# A minibinder at the surface of acylphosphatase

The target is a bacterial acylphosphatase: MRVARRYIISGRVQGVGFRFFTEAAAMREGIDGWVRNLPDGRVEVAAEGDADAMDRFERSVRHGPPAARVDDVDVTENVPTGATGFRTR

The starting minibinder is: GRRREALEAALRFLREEVEAGRLSPEAEAILARFVRERMREGGIYDEDQLDRAAFAVQKELERELDLTPAELARAGEIFGEANRLIDRILAQ

In silico complex, binder last:
Amino acid sequence: MRVARRYIISGRVQGVGFRFFTEAAAMREGIDGWVRNLPDGRVEVAAEGDADAMDRFERSVRHGPPAARVDDVDVTENVPTGATGFRTR
Amino acid sequence: GRRREALEAALRFLREEVEAGRLSPEAEAILARFVRERMREGGIYDEDQLDRAAFAVQKELERELDLTPAELARAGEIFGEANRLIDRILAQ
């Protein structure tokens, strides 16, 4: 089952390698989508893929890279777009 | 010039973290190498370059050293502080 989610991640999450950590996790799990830094200091992820792979991907994002402090992850369910590949923006 | 000033300040900051016991000498050597590389590239990093450097230094620390998760996180924070110091000096 393909699912899509959007994540808004708060904390000390910019400048700590978060986007490239997320891209690496997406590549490992076969997740399509993108990650970007928001002007307010948060990180936004749009992701879609197999439901089991998405659960593993989400767990990685909630932990983040070692230097990150993830304070909150806001999750929204979306409709899959059919995106292919994962991009850092 | 400003680049030499930024390099010297960042390296002094890293040494101070070692002296305070918050950073090991082995981790300092890795962080200092990344600081020197940044300065060799002209010193100006945009947000993508900062994220890439942070990710690369974490990967190298993990590969080269047997750090606890807390030690790895602390080294990453110290690297971030060193880069912010460089940013501040170069913006003067």

All structures and binding effects described here are predicted by computation, not measured experimentally.

## Helix 3 and the region around target Arg19

With p.Asp51Glu in binder helix 3, predicted affinity decreases relative to the starting design. Asp51 hydrogen-bonds to the backbone of the target's Gly15–Val16–Gly17 loop, lies against Gly17, Arg19 and Phe20, and forms a salt bridge with Arg19. Glutamate keeps the salt bridge and packing, but bonds to Gly15 and Phe18 instead, while binder Glu47 switches from target Arg19 to Asn37. The extra methylene probably puts the carboxylate out of register with the loop.

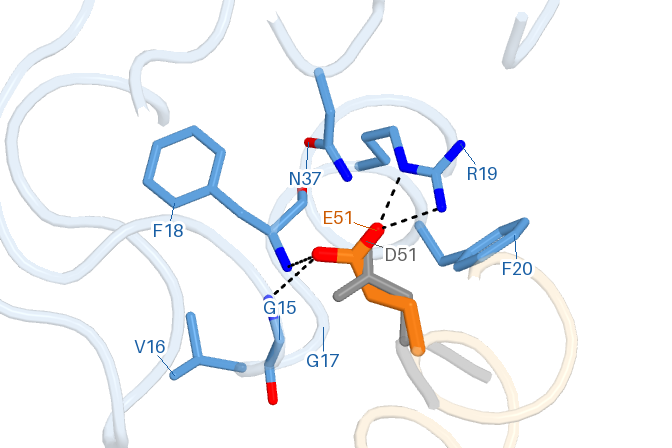
The p.Asp51Glu site with target Gly15 to Phe20 and Asn37, showing the old side chain in gray, the new in orange and target residues in blue. These views use one predicted model apiece and draw its polar contacts as dashes; a bond that most other predictions lack is treated as absent in the text.

A turn earlier, p.Glu47Ser brings a predicted loss. Residue 47 keeps its main-chain hydrogen bond to target Arg19, but binder Phe55 leaves target Phe21, and target Arg12 loses its partner Glu77 while the binder's like-charged Arg84 comes close. These distant changes suggest a shifted binding pose.

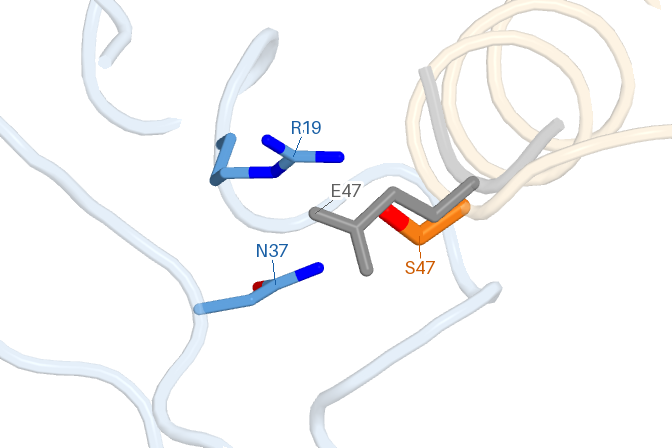
The p.Glu47Ser site with target Arg19 and Asn37.

The p.Asp51Gln mutant comes out far behind in the prediction, with no reliable binding arrangement. Glutamine can hydrogen-bond, but it is longer than aspartate and lacks the charge that complements target Arg19.

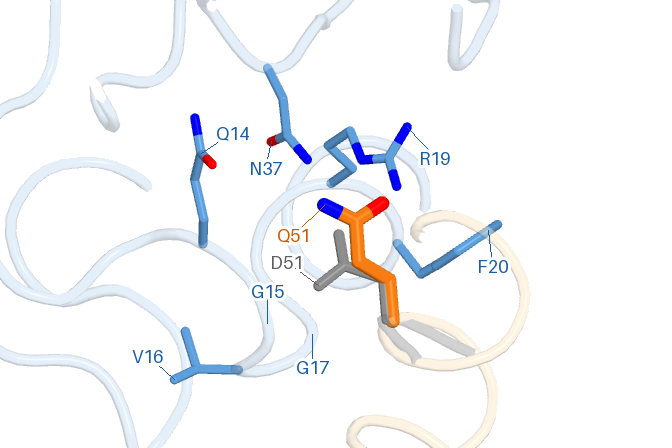
The p.Asp51Gln mutant laid onto the earlier pose, with target Gln14 to Gly17, Arg19 and Phe20.

Predicted affinity falls sharply with p.Asp51Arg, and the binder cannot be placed with confidence. A bulky cation is presumably ill suited to a site lined by the target's backbone NH groups and Arg19. The starting sequence remains the best design so far.

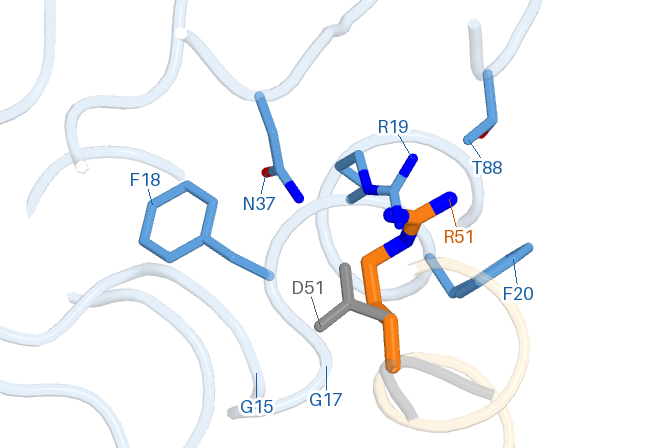
The p.Asp51Arg mutant laid onto the earlier pose, with target Gly15 and Gly17 to Phe20.

## Helices 2 and 4

In binder helix 4, p.Gly76Ala gives a predicted gain and is carried forward. Glycine only grazes target Ala67, whereas alanine's methyl group rests against it, although binder Asp51 stops packing against target Arg19. Alanine also favors helices more than glycine does, which may contribute.

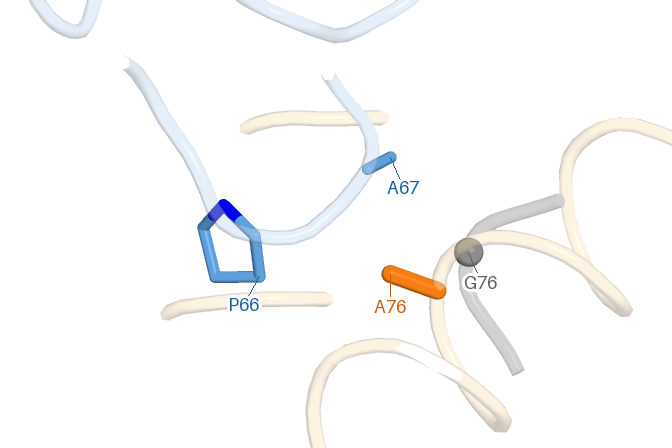
The p.Gly76Ala site with target Pro66 and Ala67.

Predicted affinity is essentially unchanged by p.Phe34His in binder helix 2, and the mutation is not kept. Binder Asp51 regains its packing against target Arg19, but neither ring at position 34 touches the target consistently, which probably explains the tolerance.

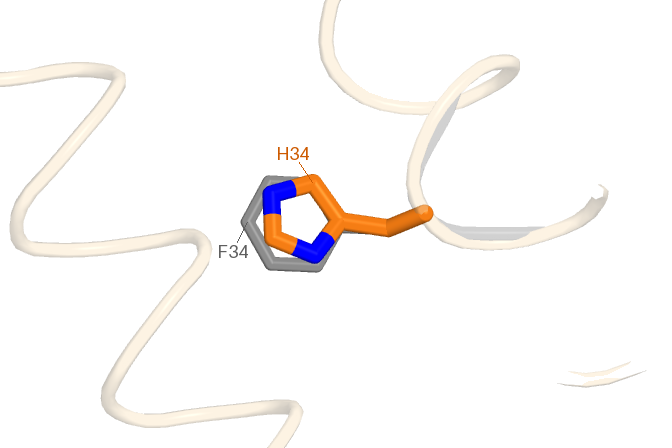
The p.Phe34His site, with no target residue near enough to draw.

The modelled interface improves with p.Glu77Leu in helix 4. Glutamate's salt bridge to Arg12, on a target strand, gives way to leucine packing against that residue, and binder Gln58 gains hydrogen bonds to the backbone of target Val16 and Ala67. An exposed ion pair competes with water, so nonpolar contact and better seating of Gln58 may outweigh it. This mutant, carrying Ala76 and Leu77, becomes the best design so far.

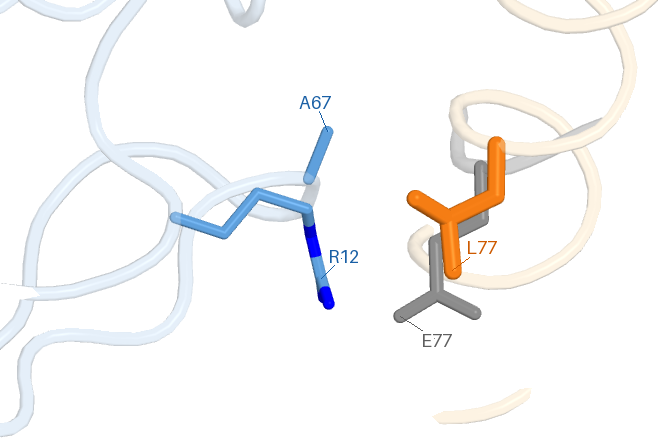
The p.Glu77Leu site with target Arg12 and Ala67.

## The nonpolar patch at target Val16, Phe20 and Pro66

In helix 3, p.Ala54Leu comes out level in the prediction, so alanine stays. Both side chains touch target Val16, and leucine's branched bulk finds no additional partner.

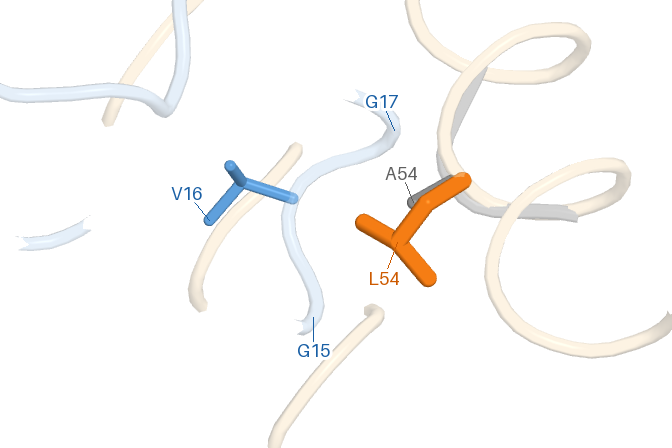
The p.Ala54Leu site with target Gly15, Val16 and Gly17.

A large predicted loss follows p.Phe55Gln, one residue along, and no dependable model of the complex emerges. Phe55 lies against Phe20 and Phe21 on a target helix. A polar amide is probably a poor substitute for a broad, hydrophobic ring in this aromatic cluster.

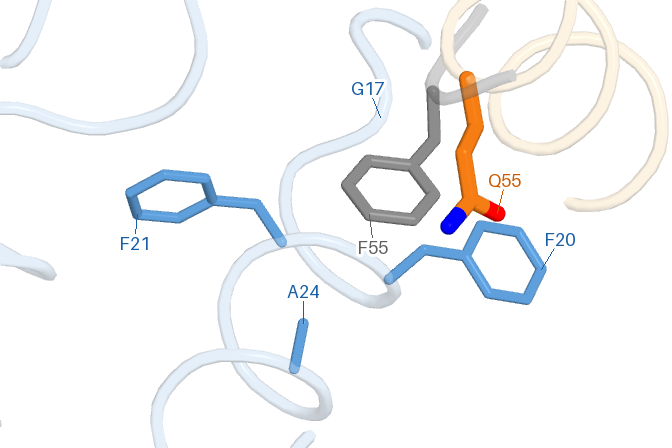
The p.Phe55Gln site with target Gly17, Phe20, Phe21 and Ala24.

The helix 3 mutation p.Arg52Lys makes no appreciable difference to predicted affinity and is set aside. Both residues lean on target Phe20, and both offer a hydrocarbon stem with a positive tip, so the guanidinium group itself seems dispensable.

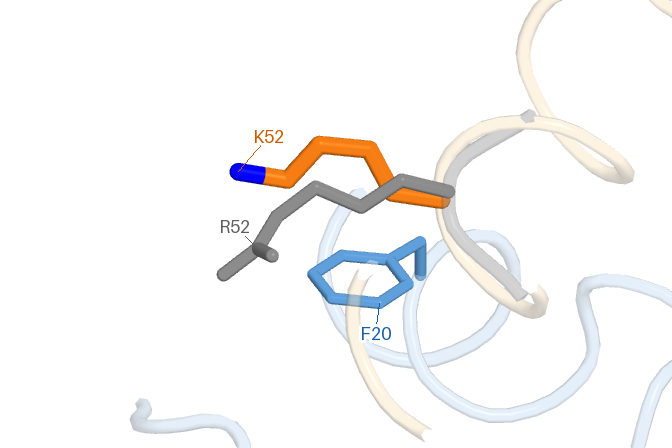
The p.Arg52Lys site with target Phe20.

With p.Leu72Gln in helix 4, the modelled interface deteriorates. Glutamine still reaches Pro66 in a target loop, as leucine does. The difference is probably one of contact quality, since proline's nonpolar ring offers an amide no hydrogen bond in return for shedding water.

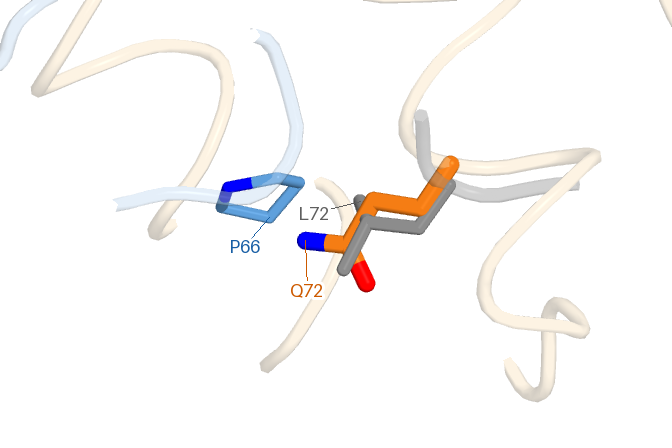
The p.Leu72Gln site with target Pro66.

For p.Arg52Glu, predicted affinity decreases steeply. Packing against target Phe20 persists, but binder Gln58 loses its hydrogen bond to target Ala67. A carboxylate may be unwelcome beside the aromatic ring, and it could repel the binder's nearby Asp48 and Asp51.

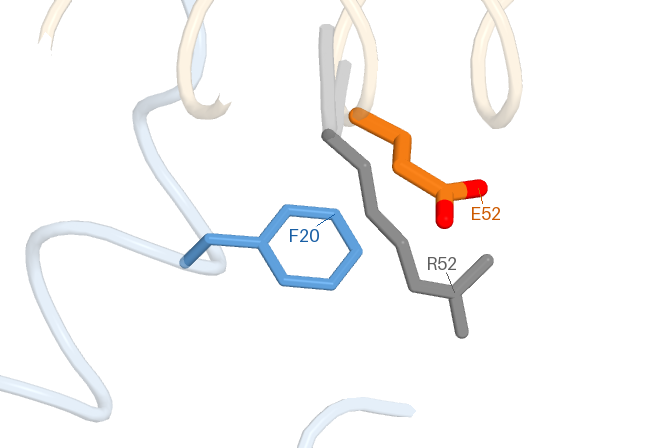
The p.Arg52Glu site with target Phe20.

## Along the binding face of helix 3

The modelled interface deteriorates greatly with p.Asp51Gly. In the best design so far, aspartate bonds to the backbone of target Val16 and Gly17 and pairs with Arg19. Glycine gives up these interactions and merely brushes Gly17 and Phe20, while binder Gln58 loses its bond to target Ala67. Together with the earlier substitutions, this suggests that the site needs both aspartate's charge and its short reach.

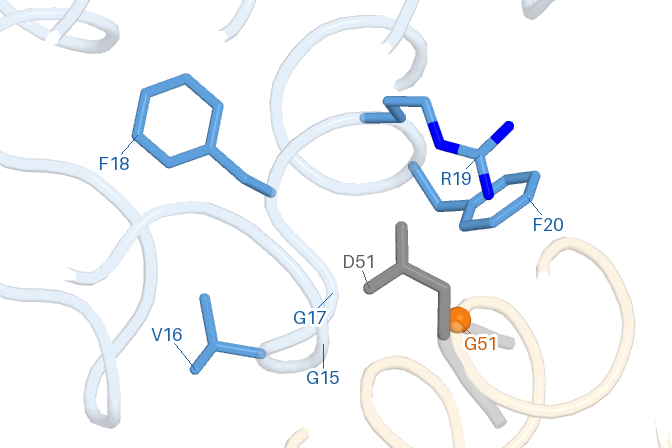
The p.Asp51Gly site with target Gly15 to Phe20.

In the prediction, p.Phe55Glu falls far behind, yielding no trustworthy binding geometry. Like glutamine, glutamate removes the ring that meets target Phe20 and Phe21, and burying its charge there would probably add a further cost.

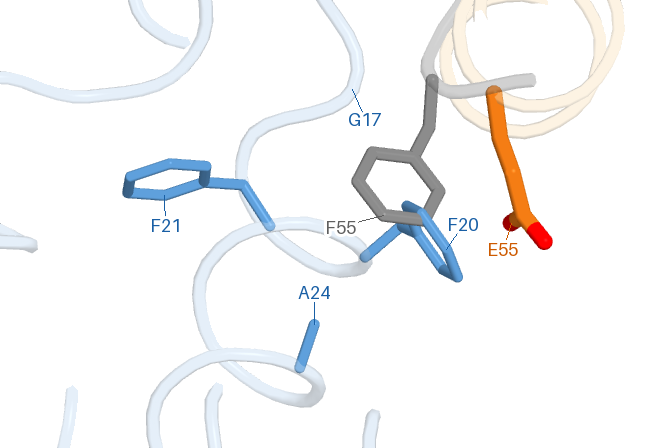
The p.Phe55Glu site with target Gly17, Phe20, Phe21 and Ala24.

Neither a gain nor a loss is predicted for p.Arg52Leu, so arginine is retained. Leucine preserves the contact with target Phe20, and binder Asp51 adds a hydrogen bond to the backbone of target Arg19. Position 52 therefore seems to need no positive charge, and glutamate's poor showing more likely reflects its negative one.

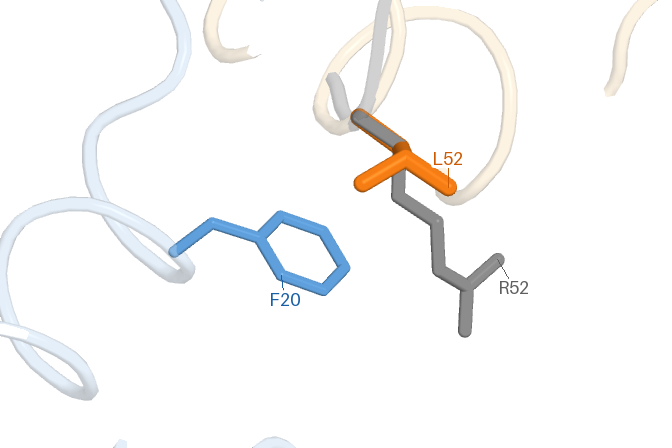
The p.Arg52Leu site with target Phe20.

The p.Glu47Asn mutation causes a large predicted loss. In the best design so far, Glu47 hydrogen-bonds to Asn37 on a target strand. Asparagine only skims target Gln14, Arg19 and Asn37, and the bond from binder Gln58 to target Ala67 disappears. Like serine, asparagine is shorter and neutral, so reach, charge or both may matter.

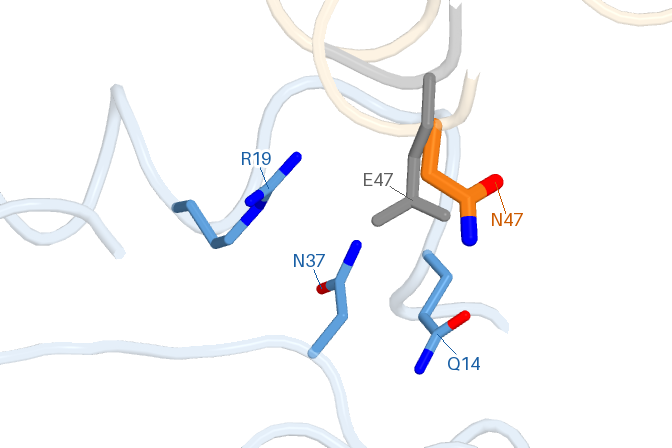
The p.Glu47Asn site with target Gln14, Arg19 and Asn37.

Predicted affinity increases with p.Ala54Met, and the mutation is kept. Methionine touches target Val16, as alanine does, while binder Ala76 loses its packing against target Ala67. The contacts alone do not explain the gain, though a flexible, unbranched chain may fit Val16 more closely than alanine or leucine.

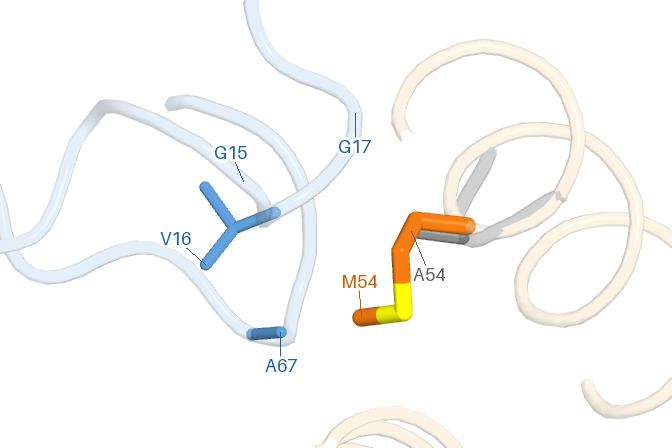
The p.Ala54Met site with target Gly15, Val16, Gly17 and Ala67.

## The assembled interface

The best design overall combines p.Ala54Met, p.Gly76Ala and p.Glu77Leu, and comes out far ahead of the start in the prediction, with a confidently modelled interface.

Its sequence is: GRRREALEAALRFLREEVEAGRLSPEAEAILARFVRERMREGGIYDEDQLDRAMFAVQKELERELDLTPAELARAALIFGEANRLIDRILAQ

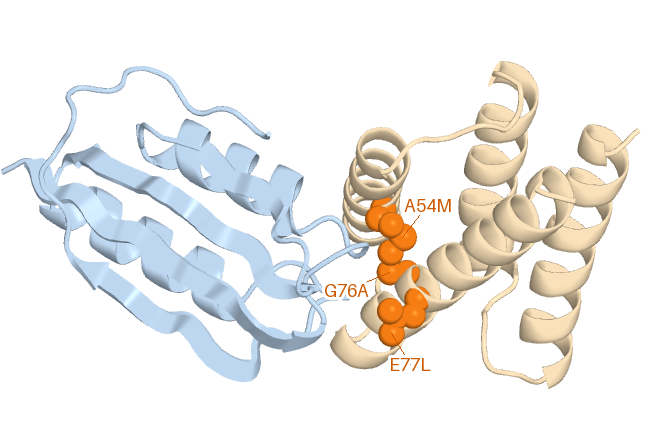
The whole final complex, with the target in pale blue, the binder in pale orange and the side chains that differ from the start as orange spheres.

The predictions favor a polar anchor flanked by nonpolar packing. The anchor is binder Asp51, whose short acidic side chain meets the target's Val16–Gly17 backbone and Arg19. Binder Glu47 supports it by reaching target Asn37. Binder Asp48 also pairs with target Arg19, and Gln58 bonds to the backbone of target Val16 and Ala67, although neither binder position is tested by mutation.

For packing, the predictions favor the aromatic Phe55 against target Gly17, Phe20 and Phe21, the flexible Met54 against target Val16, and leucines at 72 and 77 against target Pro66 and Arg12, respectively, with Leu77 also touching Ala67. Alanine is preferred to glycine at binder position 76, while arginine, lysine and leucine serve about equally at 52.

They argue against lengthening, neutralizing or reversing the charge of the side chain at binder position 51, short neutral residues at 47, an acid at 52, and polar replacements for the hydrophobic residues at 55 and 72.